# Side-chain replacements in an antibody Fv against an Actinomycetes DUF4242 domain-containing protein

Target sequence: MPRMVITHDVVEIERWLKGKDERAAALGAVGSDVTDFVAADGSTRIAVSATIHDRAALQALIDAPPPEVLAQMESHGVVPPLTVYVEQ

Starting Fv: VH: QVQLVQSGAEVKKPGASVKVSCKASGYNFIDDASHWVRQAPGQGLEWMGRIFINYGAAKYAPRLQDRVTMTRDTSTSTVYMELSSLRSEDTAVYYCARLIFQRDSPEGRSIYWGQGTTVTVSS VL: DVVMTQSPLSLPVTLGQPASISCKSSQSYVDSDASSYLNWFQQRPGQSPRRLIYKVSNRASGVPDRFSGSGSGTDFTLKISRVEAEDVGVYYCMQDFPSPWTFGQGTRLEIK

The site on this DUF4242 domain-containing protein has a charged side and a nonpolar side. In the starting model, heavy Arg50, heavy Arg103 and light Lys55 form salt bridges with target Glu74, Asp9 and Glu12, respectively. Target Pro65, Leu70, Met73, Val79 and Pro80 offer a greasy surface to the heavy-chain loops.

No experiment stands behind any of this: the structures and binding outcomes are all predictions. Numbering runs sequentially along each chain and follows no antibody scheme. Each mutant is made from, and compared with, the working design, meaning the best one so far.

## Heavy F101V

Taken on its own, heavy F101V appears to strongly disfavor predicted binding. In CDR-H3, heavy Phe101 lies against target Asp9 and Val79. Valine is also hydrophobic, but it is short and branched near the backbone, so it probably cannot span the same surface. The mutant has no reliable docking geometry to confirm that, and phenylalanine stays.

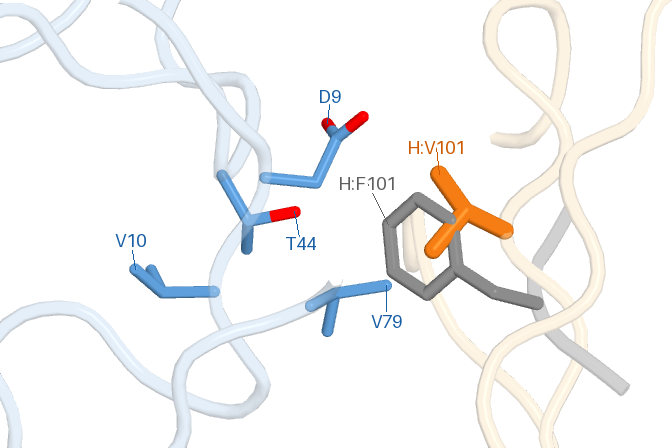
Heavy F101V beside target Asp9, Val10, Thr44 and Val79, with the old side chain gray, the new one orange and target residues blue. Here and below, any dashes link polar atoms that lie close in one sampled model; the text follows the consensus of the predictions, so the two can differ.

## Light Y37Q

Consider light Y37Q. Relative to the working design, predicted affinity is lowered. Light Tyr37 in CDR-L1 does two jobs, hydrogen bonding to target Glu12 and resting against target Arg15. Glutamine can donate a hydrogen bond, but it lacks the ring's reach and broad face. That is a plausible cause, though the mutant cannot be placed with confidence. Tyrosine is kept.

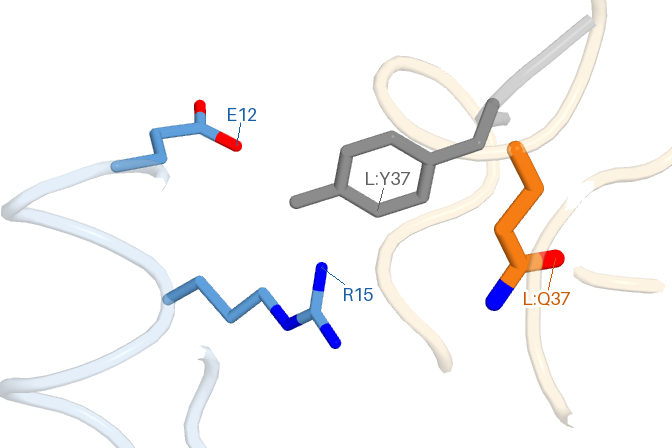
Light Y37Q with target Glu12 and Arg15.

## Heavy Y55W, F101Y and R103Y

Following heavy Y55W, F101Y and R103Y, the complex is predicted to be far less stable. Heavy Tyr55 in CDR-H2 sits among target Pro65, Leu70, Met73 and Pro80. In CDR-H3, heavy Phe101 covers target Asp9 and Val79, while heavy Arg103 pairs with that aspartate and leans on target Arg45 despite their like charges.

The replacements enlarge one ring, add a hydroxyl to another and remove the charge needed for a salt bridge. Any of these could hurt, and no trustworthy bound structure emerges to separate them. None is carried forward.

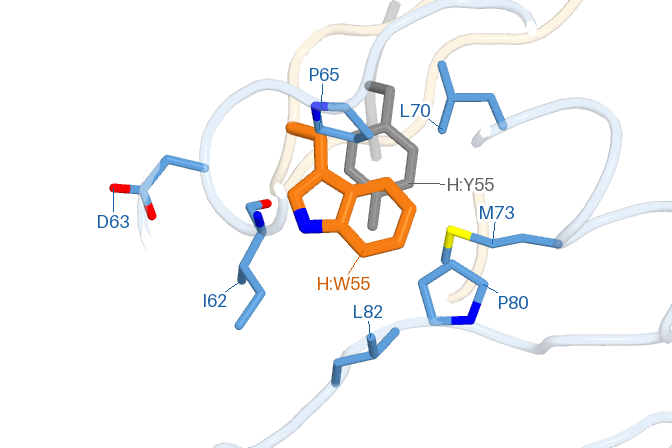
Heavy Y55W among target Ile62, Asp63, Pro65, Leu70, Met73, Pro80 and Leu82.

## Heavy Y55V

Heavy Y55V is likely a major setback for predicted binding. The mutant's position on the target is uncertain, but valine is presumably too small to touch the four nonpolar residues that tyrosine reaches. As at heavy position 101, being hydrophobic does not seem to be enough, and the ring stays.

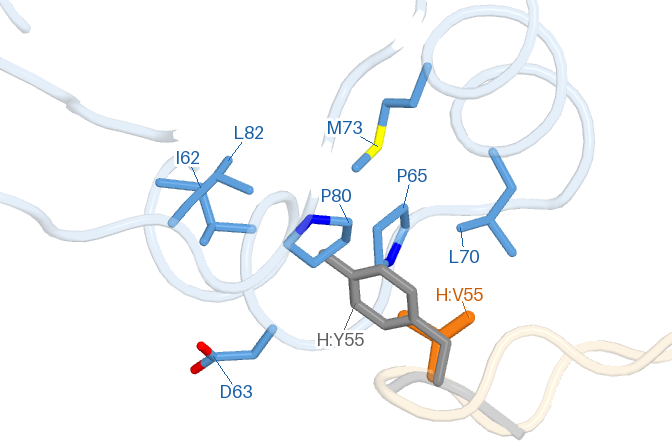
Heavy Y55V laid onto the earlier design's pose, near target Pro65, Leu70, Met73 and Pro80.

## Heavy D32S

What happens to predicted binding with heavy D32S is that it stays roughly put. Heavy Asp32 in CDR-H1 only grazes target Val79 and Pro80, and serine grazes just the valine. Elsewhere, light Phe97 gains contact with target Gly77 while heavy Phe101 loses contact with target Asp9. The aspartate seems to contribute little at this rim position, and the working design is unchanged.

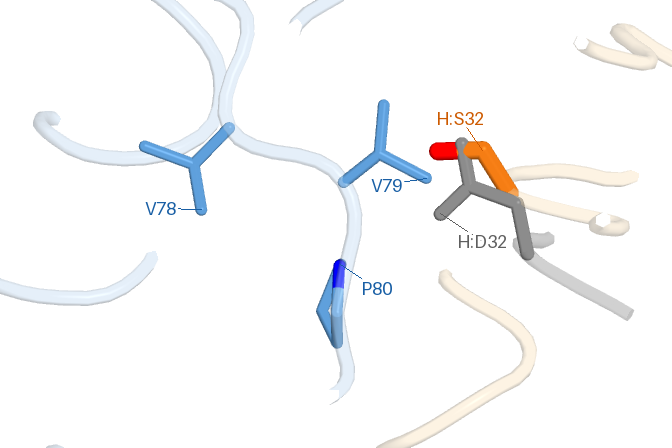
Heavy D32S with target Val78, Val79 and Pro80.

## Heavy N54Y

Taken on its own, heavy N54Y appears to strongly favor binding in the model. Heavy Asn54 in CDR-H2 touches target Pro80, whereas tyrosine covers both Pro80 and Pro81. Aromatic faces stack well against proline rings, which probably explains the gain. It comes even though heavy Arg109 now sits near the like-charged target Arg15. This mutant becomes the working design.

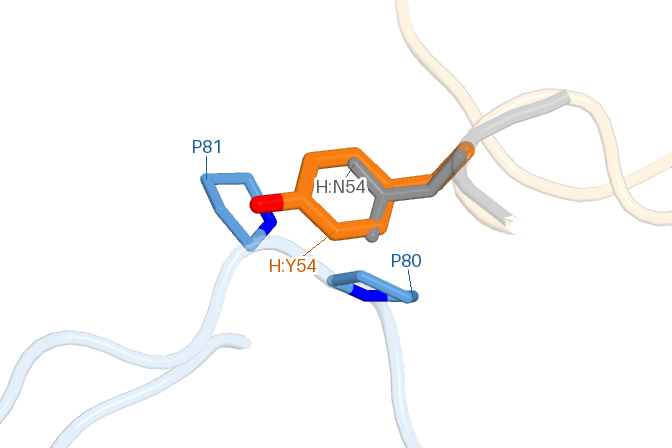
Heavy N54Y with target Pro80 and Pro81.

## Light S99Y

Consider light S99Y. Against the updated working design, computed affinity is lowered. Light Ser99 in CDR-L3 hydrogen bonds to target Glu74, which tyrosine hardly contacts. Both have a hydroxyl, but tyrosine's probably sits too far out to serve. Target Pro80 also trades its contact with heavy Tyr55 for one with heavy Phe52. Serine is retained.

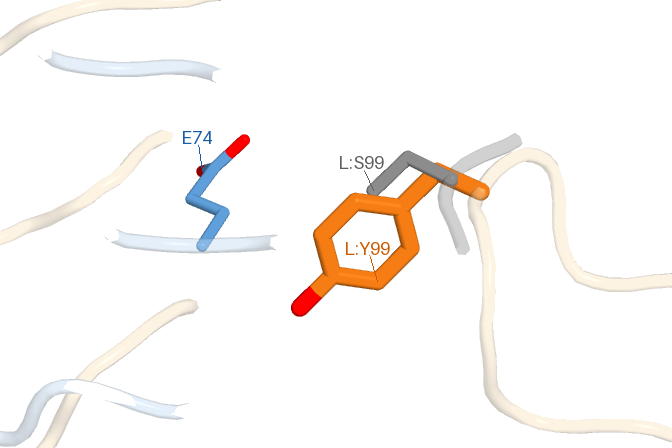
Light S99Y with target Glu74.

## Heavy R50Y

Following heavy R50Y, the modelled complex is less stable. Heavy Arg50 in CDR-H2 forms a salt bridge with target Glu74. Tyrosine still lies against the glutamate but cannot offset its charge, which is the likely cost. Target Pro80 again switches from heavy Tyr55 to heavy Phe52, and light Tyr37 loses a hydrogen bond to target Arg15. Arginine stays.

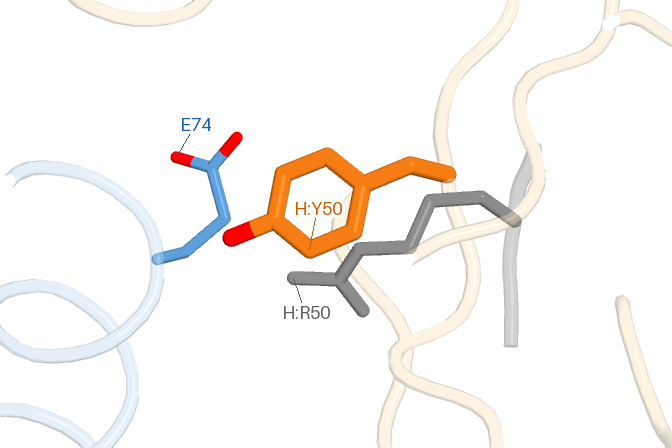
Heavy R50Y with target Glu74.

## Light F97Q

Light F97Q is likely a wash for predicted affinity. Light Phe97 in CDR-L3 rests on target Arg15 and Ser75, while glutamine only brushes them. Either that packing is worth little, or a polar side chain compensates in these polar surroundings. The replacement is not adopted.

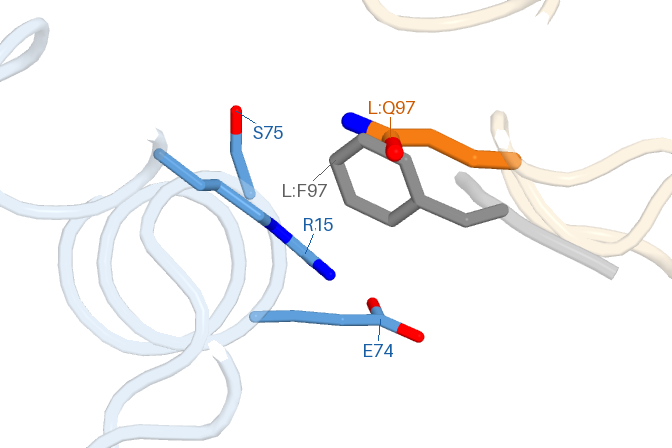
Light F97Q with target Arg15, Glu74 and Ser75.

## Heavy Y54Q, Q102N and R109Y

With heavy Y54Q, Q102N and R109Y, expected binding goes down sharply. Beforehand, heavy Tyr54 covers target Pro80 and Pro81. In CDR-H3, heavy Gln102 has no consistent partner, and heavy Arg109 touches target Val11 close to target Arg15.

Losing the ring over the prolines would fit the N54Y result. However, three residues change together and the mutant has no dependable binding mode, so the blame cannot be assigned. All three replacements are dropped.

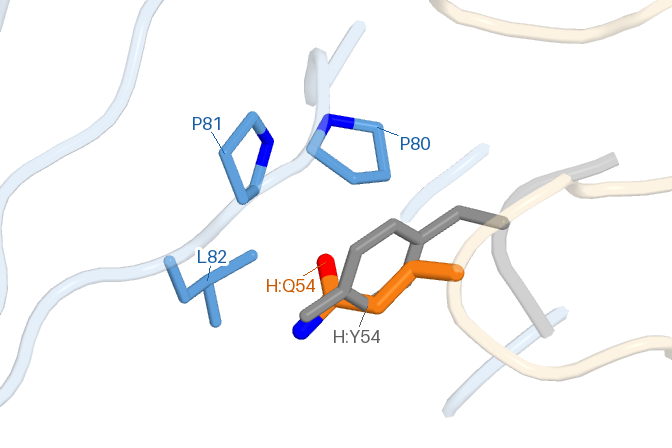
Heavy Y54Q with target Pro80, Pro81 and Leu82.

## Light K55V

Taken on its own, light K55V appears to disfavor computed binding. Light Lys55 in CDR-L2 pairs with target Glu12, while the short, neutral valine makes no lasting contact. Light Tyr37 also loses its hydrogen bond to that glutamate, and light Phe97 comes off target Arg15. The lysine may therefore support a small network beyond its own salt bridge, and it is kept.

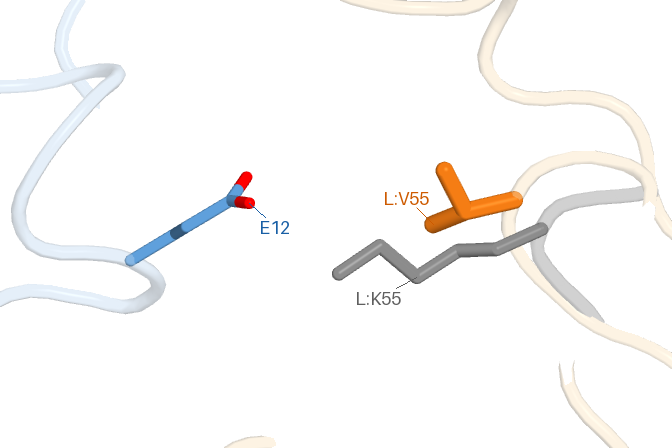
Light K55V with target Glu12.

## Heavy D32I and G108K with light F97Y

Consider heavy D32I, heavy G108K and light F97Y together. Relative to the working design, predicted affinity is raised. Heavy Asp32, which in this background just skims target Val11, becomes an isoleucine seated against target Val79, a sensible nonpolar match. In CDR-H3, heavy Gly108 lightly touches target Val11, and lysine adds an equally faint contact with target Thr44. Light Tyr97 keeps the ring against target Arg15 and hydrogen bonds to target Ser75.

No mutant isolates any of these replacements, so the credit belongs to the set. All three enter the working design.

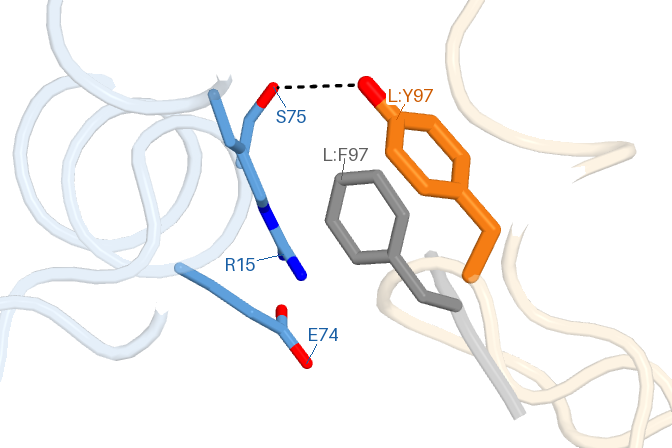
Light F97Y with target Arg15, Glu74 and Ser75.

## Light P98K

Following light P98K, the complex is expected to be less stable. Proline and lysine both make only glancing contact with target Glu74. The mutant even adds packing between light Asp33 and target Lys18, plus a backbone hydrogen bond between light Tyr97 and target Arg15, so the contacts do not explain the loss. Proline may help hold CDR-L3 in shape, and it stays.

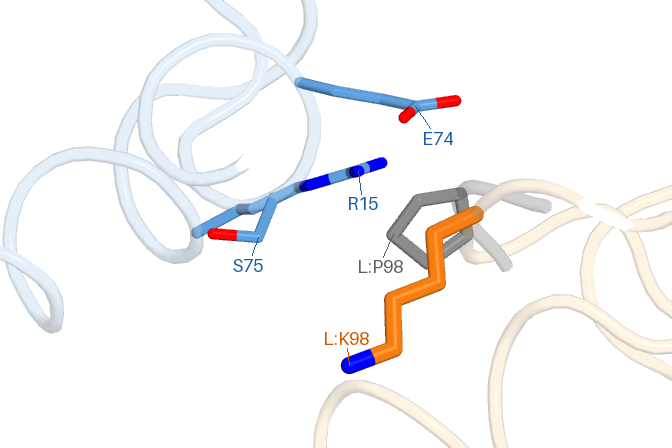
Light P98K with target Arg15, Glu74 and Ser75.

## Heavy F52M and Y55K with light D33N

The combination of heavy F52M, heavy Y55K and light D33N is likely a large setback for modelled binding. Heavy Phe52 in CDR-H2 contacts target Leu70 and Glu74, and methionine keeps only the glutamate. Heavy Tyr55 here hydrogen bonds to the backbone of target Ile62 and lies against target Asp63, Pro65, Leu70, Met73 and Pro80. Lysine bonds to the target's Asp63 backbone instead and retains packing only with Pro65 and Leu70. Light position 33, in CDR-L1, has no steady partner on either side of this comparison.

Heavy Tyr54 also leaves target Pro81 and picks up Leu70 and Met73, while heavy Ile32 loses target Val79. Poorer coverage of the nonpolar patch is a reasonable inference, though no single replacement can be blamed. The set is discarded.

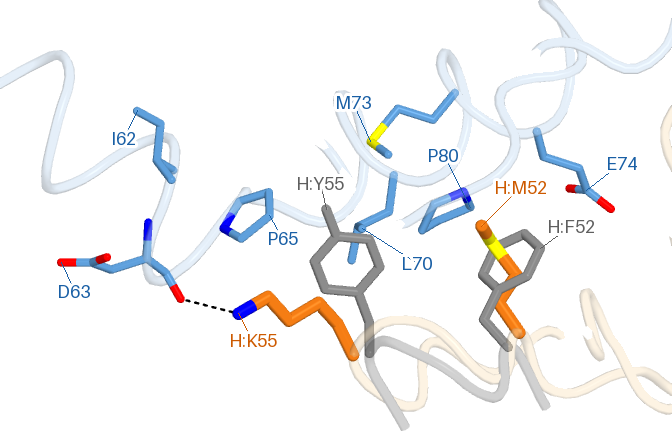
Heavy Y55K and F52M with target Ile62, Asp63, Pro65, Leu70, Met73, Glu74 and Pro80.

## Heavy F52N

What happens to predicted binding with heavy F52N is that it goes up. Phenylalanine presses against target Leu70 and Glu74, whereas asparagine hydrogen bonds to the glutamate. An amide donor probably suits that carboxylate better than a nonpolar ring does. Heavy Ile32 loses its packing with target Val79, and heavy Arg109 is no longer close to target Arg15, which may ease repulsion. The replacement is carried forward.

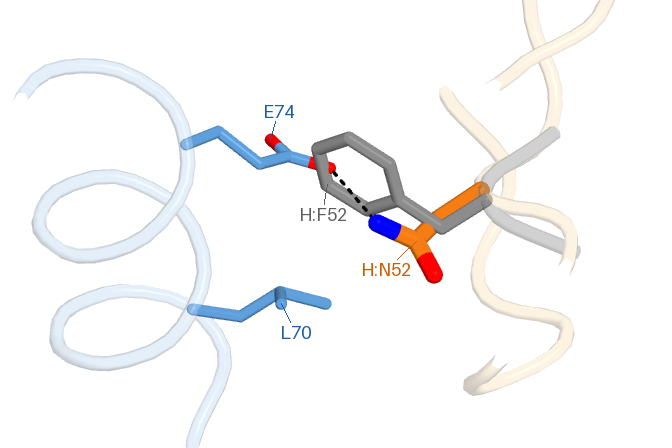
Heavy F52N with target Leu70 and Glu74.

## The resulting design

The best design carries heavy D32I, F52N, N54Y and G108K with light F97Y. It is predicted to bind far better than the starting Fv, and its interface is modelled with confidence.

Final Fv: VH: QVQLVQSGAEVKKPGASVKVSCKASGYNFIDIASHWVRQAPGQGLEWMGRINIYYGAAKYAPRLQDRVTMTRDTSTSTVYMELSSLRSEDTAVYYCARLIFQRDSPEKRSIYWGQGTTVTVSS VL: DVVMTQSPLSLPVTLGQPASISCKSSQSYVDSDASSYLNWFQQRPGQSPRRLIYKVSNRASGVPDRFSGSGSGTDFTLKISRVEAEDVGVYYCMQDYPSPWTFGQGTRLEIK

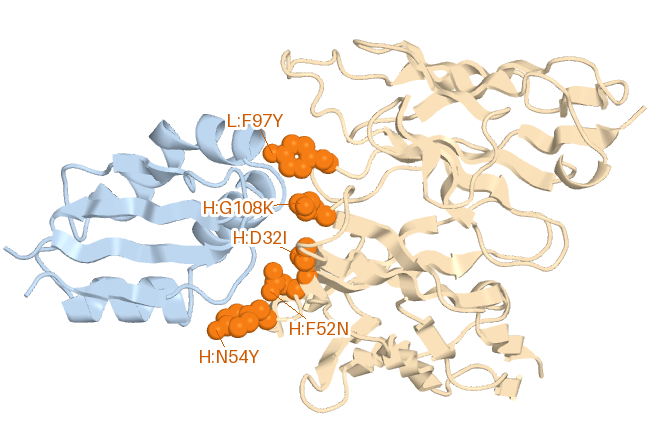
The whole final complex, with the target pale blue, the binder pale orange and side chains that differ from the start as orange spheres.

## What this target wants from a binder

The predictions favor aromatic rings over the nonpolar patch: heavy Tyr54 on target Pro80 and Pro81, heavy Tyr55 on target Pro65, Leu70 and Met73, and heavy Phe101 on target Val11 and Val79. Valine is a very poor substitute at heavy 55 and 101.

Around the acidic residues, they favor positive charges and well-placed hydrogen-bond donors. Target Glu74 is served by heavy Arg50, heavy Asn52 and light Ser99, and the aromatic residue compared at each of those positions fares worse. Target Glu12 is served by light Lys55 and Tyr37. Heavy Arg103 pairs with target Asp9, though it is never replaced alone.

Heavy Ile32, heavy Lys108 and light Tyr97 are supported only as a group, and heavy 32 and light 97 each tolerate a neutral polar replacement. The models argue against shrinking the central rings, removing the salt bridges to the two glutamates, or assuming that a residue with little contact, such as light Pro98, is free to change.